# Edits to a minibinder against a Listeria booriae DUF1310 family protein

Target, the DUF1310 family protein (possibly one domain of it): MKYKMDQQKLQDDMVKVVKANEHLVEDDLKQDDKYDRIKSVSIEYNSIMKSPMGGLLFQGYVNDDPSLTFNAGFQKYQDEIETSNVAPKEKLDEFL

Starting binder: NLDFSDPETVQKIQFLLQQLNDGKISELFVVTADGEEIRVNSFKEVYRAWKANGKRLEIRARR

The predicted pose of the binder on its target:
């Protein structure tokens, strides 16, 4: 019971952090969206995990198209959350 | 050659950037197919250099 509750609470806490900061992911992706082709960003919340490097890692996709995927991450720097590794995968990179 | 679709590549870049931030390496740079070295200080700079150079780059560090 305690072990299962601790893991669910950890997952819930990570989802809350990602939801509160998903605008940072969109902003990061849009820096390289020269033709304004990104219309929406969706996070795959079941993909959220702790990074071995001490942050959060997750995946998502754009424009409601699960084939247009990216890897993303957050880290804390000086008590602020920032993106650490937002990168389009091959198909999304070609789309942009 | 860097492959941003590969989670191990992403983790390698993150690890090297952490090493740079911690002062364990003095410089992080990418090497183009022509041998040009481009200094990078962030994940975004690695990605942009990779895309700008035909998606053919290697990443290197200096102690």

All structures and binding effects were computed, not measured, and may be mistaken.

## 1. R48L+W50N

R48L+W50N changed the second helix of the starting binder, which had no reliable pose from which to read contacts. The mutant ranked worse and was dropped. Its placement was also uncertain, leaving the decline unexplained.

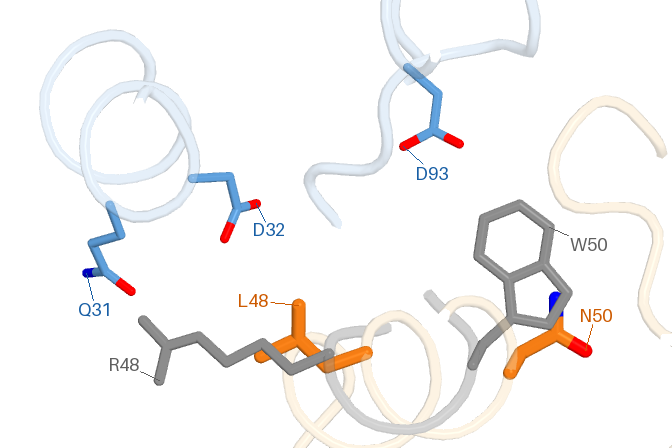
R48L+W50N near target Q31, D32 and D93, with old side chains gray, new ones orange and target residues blue. Dashes in these pictures mark polar contacts in a single prediction; the discussion ignores those that don't recur across predictions.

## 2. Q14M+K51R

Q14M+K51R edited both helices of the starting binder, whose contacts remained unknown. Computed binding went up, and this became the best design so far. A defined pose emerged: M14 lay against target M53, L57 and N85, and R51 formed a salt bridge with target D93. Added nonpolar contact and charge pairing were both plausible contributors.

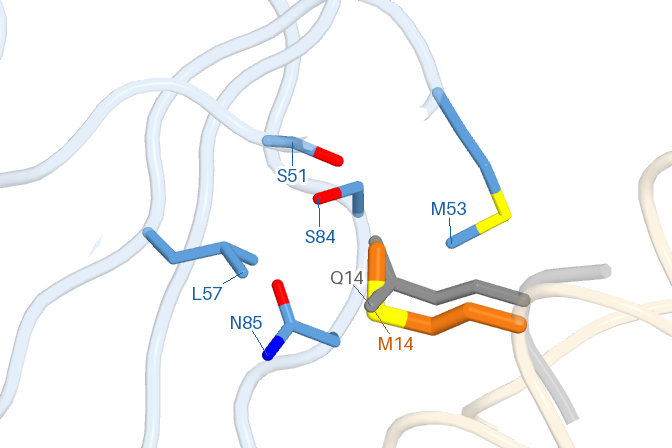
Q14M with target S51, M53, L57, S84 and N85.

## 3. F43I+K55R

F43I+K55R replaced a helix 2 ring resting on target N85 and A87, and a loop lysine paired with target D93. The mutant was a far poorer predicted binder and was discarded. No dependable pose remained. Isoleucine may have covered the target strand less well than a flat ring, although K55R could also have contributed.

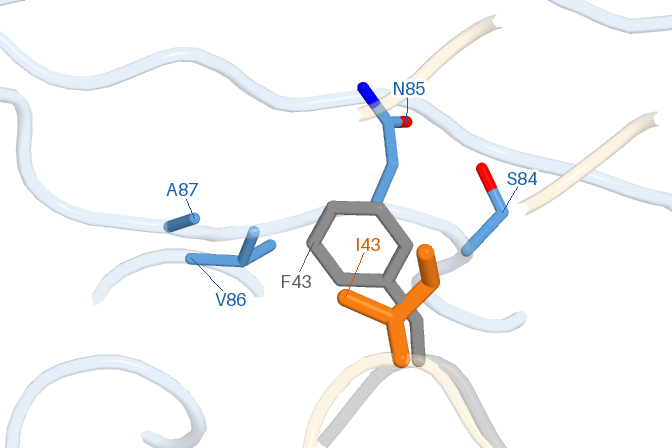
F43I laid onto the earlier pose, with target S84, N85, V86 and A87.

## 4. K44Q+Y47F

K44Q+Y47F altered helix 2, where K44 formed salt bridges with target D28 and D32, and Y47 contacted target P88 and hydrogen-bonded to target D93. Computed binding fell sharply, and neither edit was kept. The pose became uncertain. Phenylalanine lacks the hydroxyl needed to bond to D93, a possible cause, but the simultaneous loss of charge was not tested separately.

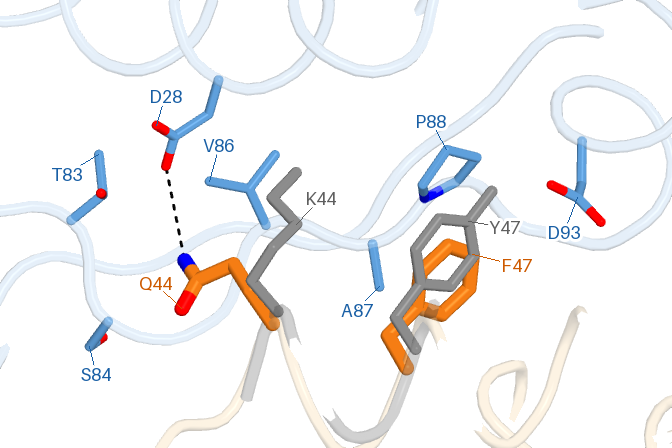
K44Q+Y47F with target D28, A87, P88, D93 and neighboring residues.

## 5. F43E

F43E alone replaced the ring lying over target N85 and A87. It was predicted to destabilize the complex greatly and was rejected. The binder could no longer be placed reliably, suggesting that this patch needed broad nonpolar cover that a carboxylate could not supply.

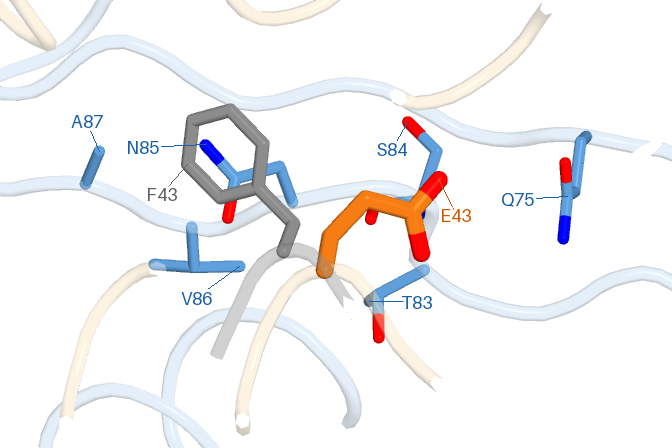
F43E with target Q75 and T83 through A87.

## 6. Y47E

Y47E removed the tyrosine that touched target P88 and bonded to target D93. The mutant ranked far worse and was set aside. Its pose was unresolved. Glutamate probably both gave up contact with the proline and brought a repelling charge near D93.

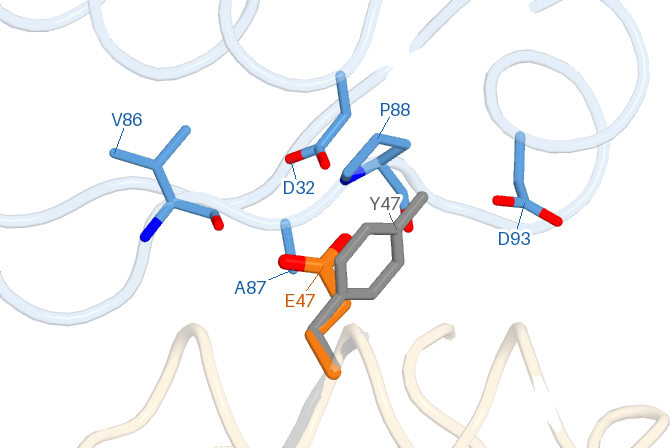
Y47E laid onto the earlier pose, with target D32, V86, A87, P88 and D93.

## 7. F4Y+R48K

F4Y+R48K changed loop residue F4, which contacted target A87 and bonded through its backbone to target N71, and R48, which hydrogen-bonded to target Q31 and paired with target D32. Computed binding went down, so both edits were dropped. Despite their conservative chemistry, the pose became unreliable, and the contacts did not show which was responsible.

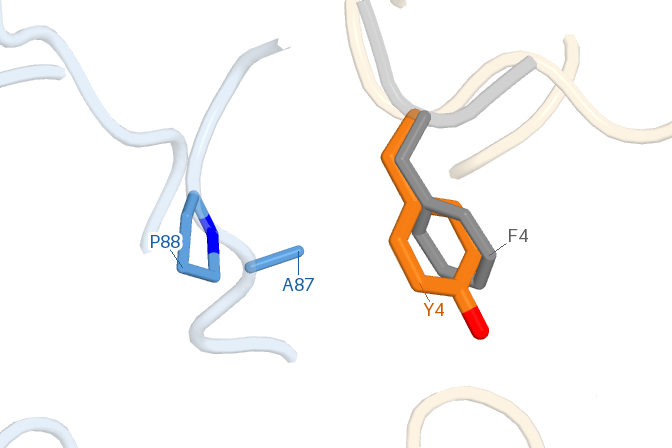
F4Y with target A87 and P88.

## 8. Q18M+F43H

Q18M+F43H replaced a helix 1 glutamine touching target M53 and the ring over target N85 and A87. The mutant was a poorer predicted binder and was not retained. It lacked a clear pose. Histidine, smaller and more polar than phenylalanine, may have covered the strand inadequately, though the effect of Q18M was unknown.

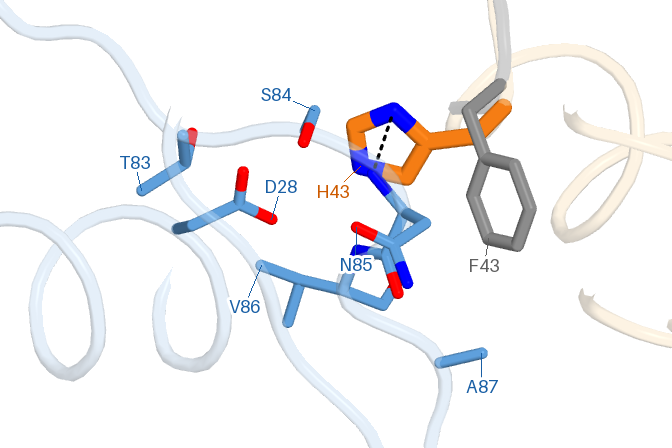
F43H with target D28 and T83 through A87.

## 9. S5N+K44Y

S5N+K44Y exchanged a loop serine bonded to the backbone of target E90 and the lysine bridging target D28 and D32. The pair was predicted to destabilize the complex and was discarded. The pose was again doubtful. A bulky tyrosine may have fitted poorly beside the acidic helix, or asparagine may have disturbed the loop.

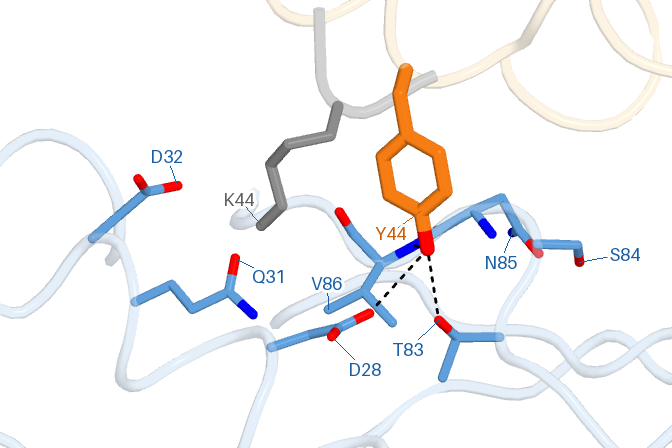
K44Y with target D28, Q31, D32 and T83 through V86.

## 10. R51N

R51N removed the arginine paired with target D93. This mutant ranked worse and was dropped. No trustworthy pose was found, consistent with a short, neutral amide being unable to replace that salt bridge.

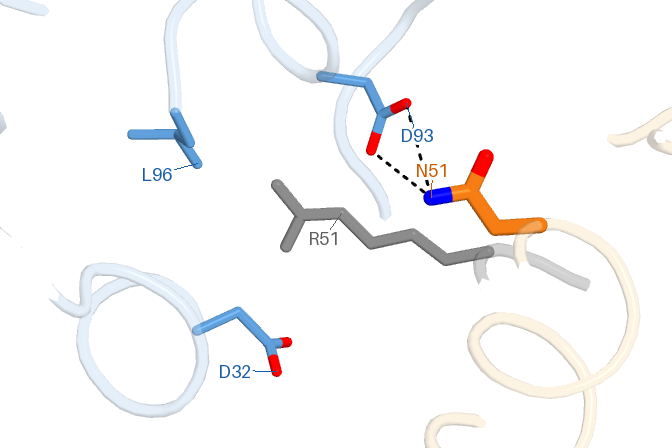
R51N with target D32, D93 and L96.

## 11. K44G

K44G deleted the side chain that bridged target D28 and D32 and bonded to the D28 backbone. Computed binding was essentially unchanged, and K44 stayed. Glycine made no lasting contact, and the pose shifted: binder Q11 met target L57, while binder M14 exchanged target M53 for G73. The lysine's bridges thus appeared dispensable, perhaps because other contacts compensated, so lost charge alone was unlikely to explain mutants 4 and 9.

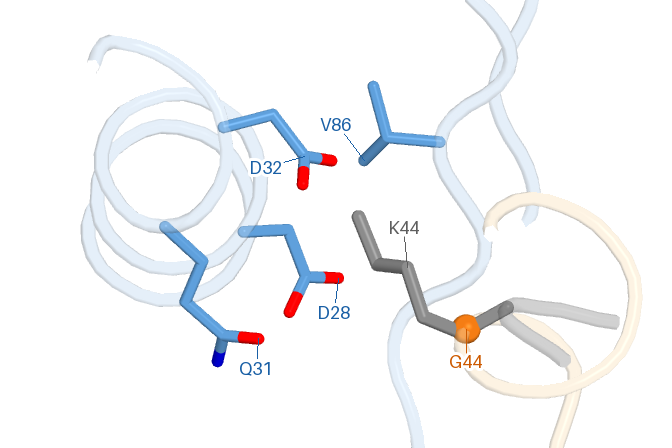
K44G with target D28, Q31, D32 and V86.

## 12. Q11L

Q11L replaced a helix 1 glutamine that only grazed target M53. The mutant was a better predicted binder and became the best design so far. L11 settled against target P52, and binder R48 gained contact with target D32. Leucine probably suited the nonpolar proline ring better than an amide did.

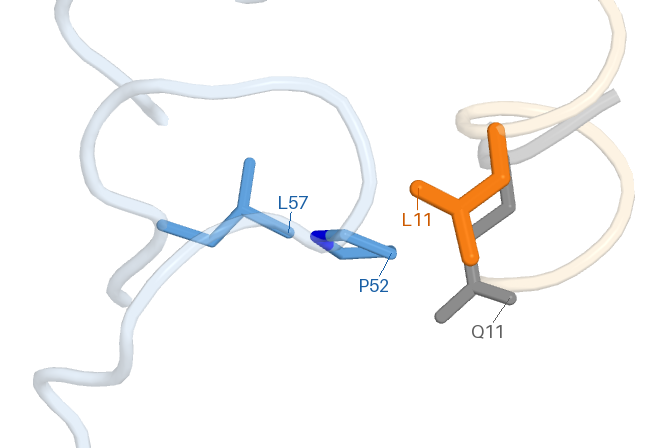
Q11L with target P52 and L57.

## 13. N21R

N21R changed a helix 1 residue with no persistent target contact. Computed binding rose sharply, and the edit was carried forward. R21 lay against target Y77 and formed a salt bridge with target E82, its length and charge apparently suiting this aromatic and acidic pair. Helix 2 also gained contacts, while binder F4 and S5 lost theirs, suggesting that those loop contacts were not essential.

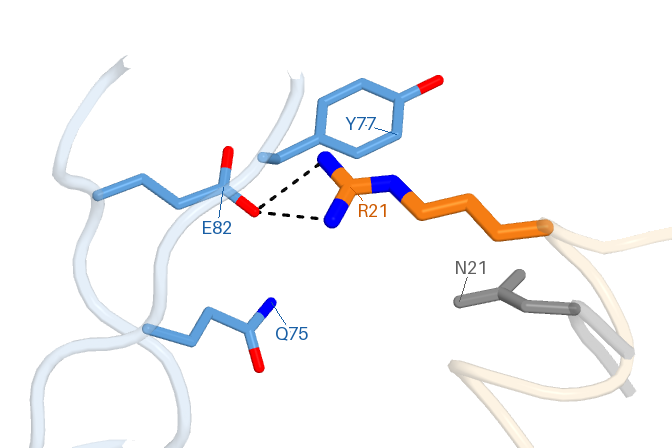
N21R with target Q75, Y77 and E82.

## 14. R51I+K55L

R51I+K55L replaced two residues salt-bridged to target D93, with R51 also bonding to its backbone. The mutant ranked far worse and was rejected. I51 still touched D93, but L55 made no stable contact, and renewed contacts from binder F4 and S5 did not compensate. As with R51N, losing positive charge near D93 was the likely cause.

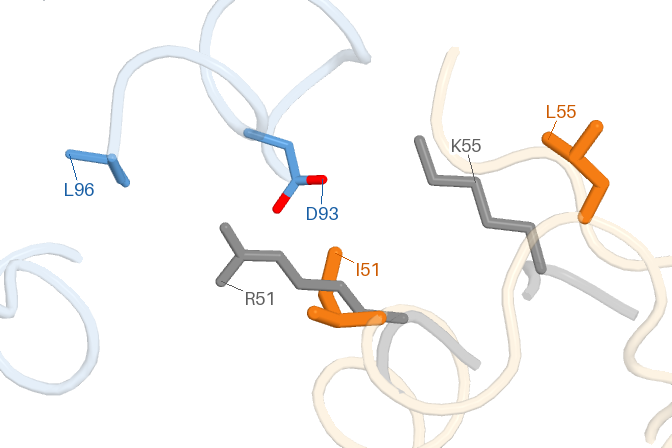
R51I+K55L with target D93 and L96.

## 15. P7L+Y47R

P7L+Y47R changed a helix 1 proline without lasting target contact and the tyrosine that touched target A87 and P88 and bonded to target D93. The edits were predicted to stabilize the complex, giving a new best design so far. L7 only brushed target L57. R47 preserved the A87 and P88 contacts, bonded to the P88 backbone and formed a salt bridge with D93. Unlike phenylalanine or glutamate, arginine can donate hydrogen bonds, which plausibly helped, although its effect was not separated from that of P7L.

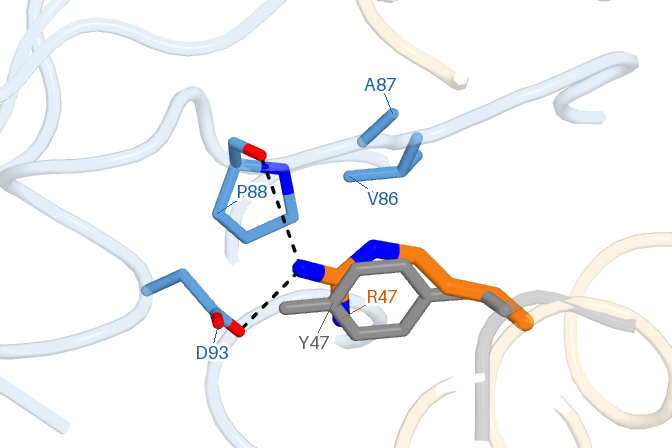
Y47R with target V86, A87, P88 and D93.

## 16. F15K

F15K replaced a helix 1 ring lying against target M53. The mutant ranked about the same and was not adopted. K15 still contacted M53, suggesting that its aliphatic stem could stand in for the ring.

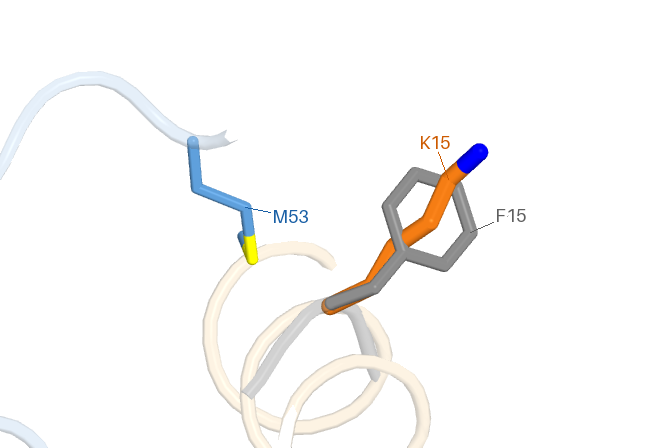
F15K with target M53.

## 17. A33E

A33E altered a loop residue that did not consistently touch the target. Computed binding held level, and alanine was kept. E33 likewise made no regular contact, which probably explained the tolerance.

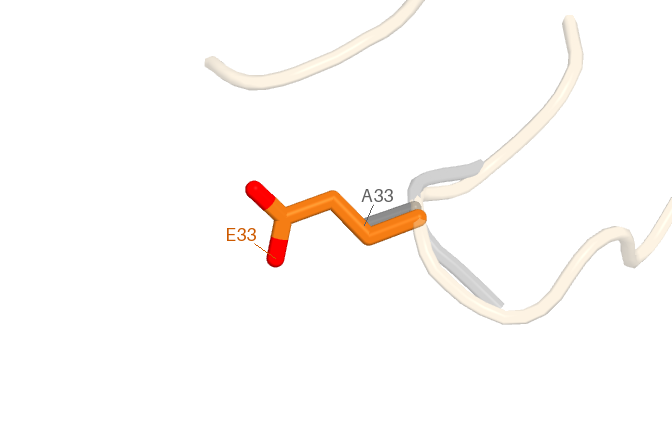
A33E, with no target residue close enough to draw.

## The best design and the target's preferences

Mutant 15 was the best overall, carrying P7L+Q11L+Q14M+N21R+Y47R+K51R. It was a far better predicted binder than the start, and its modelled interface was well defined.

Final binder: NLDFSDLETVLKIMFLLQQLRDGKISELFVVTADGEEIRVNSFKEVRRAWRANGKRLEIRARR

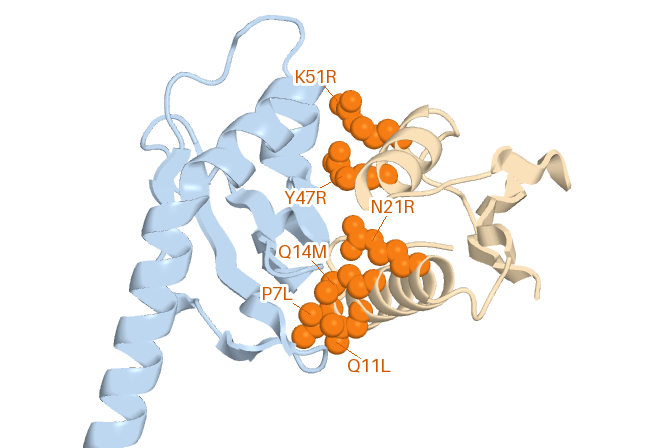
The final complex, with the target pale blue, the binder pale orange and side chains that differ from the start as orange spheres.

On binder helix 1, the predictions favored nonpolar side chains facing the target's P52 and M53 loop and the nearby strand: L11 against P52, and M14 against M53, S84 and N85. Position 15 accepted either phenylalanine or lysine. A long, positive residue at position 21, reaching target Y77 and E82, gave the largest gain from a single edit.

On helix 2, they favored phenylalanine at position 43 over target N85 and A87, and a long hydrogen-bond donor at position 47 spanning target P88 and D93. Binder R47, R51 and loop residue K55 together surrounded D93 with positive charge. Binder K44 and R48 paired with the target's acidic helix at D28 and D32, although K44 was dispensable and R48 was never edited alone.

The predictions argued against acidic residues at binder positions 43 and 47, against replacing F43 with a smaller side chain, and against removing the positive charges facing target D93.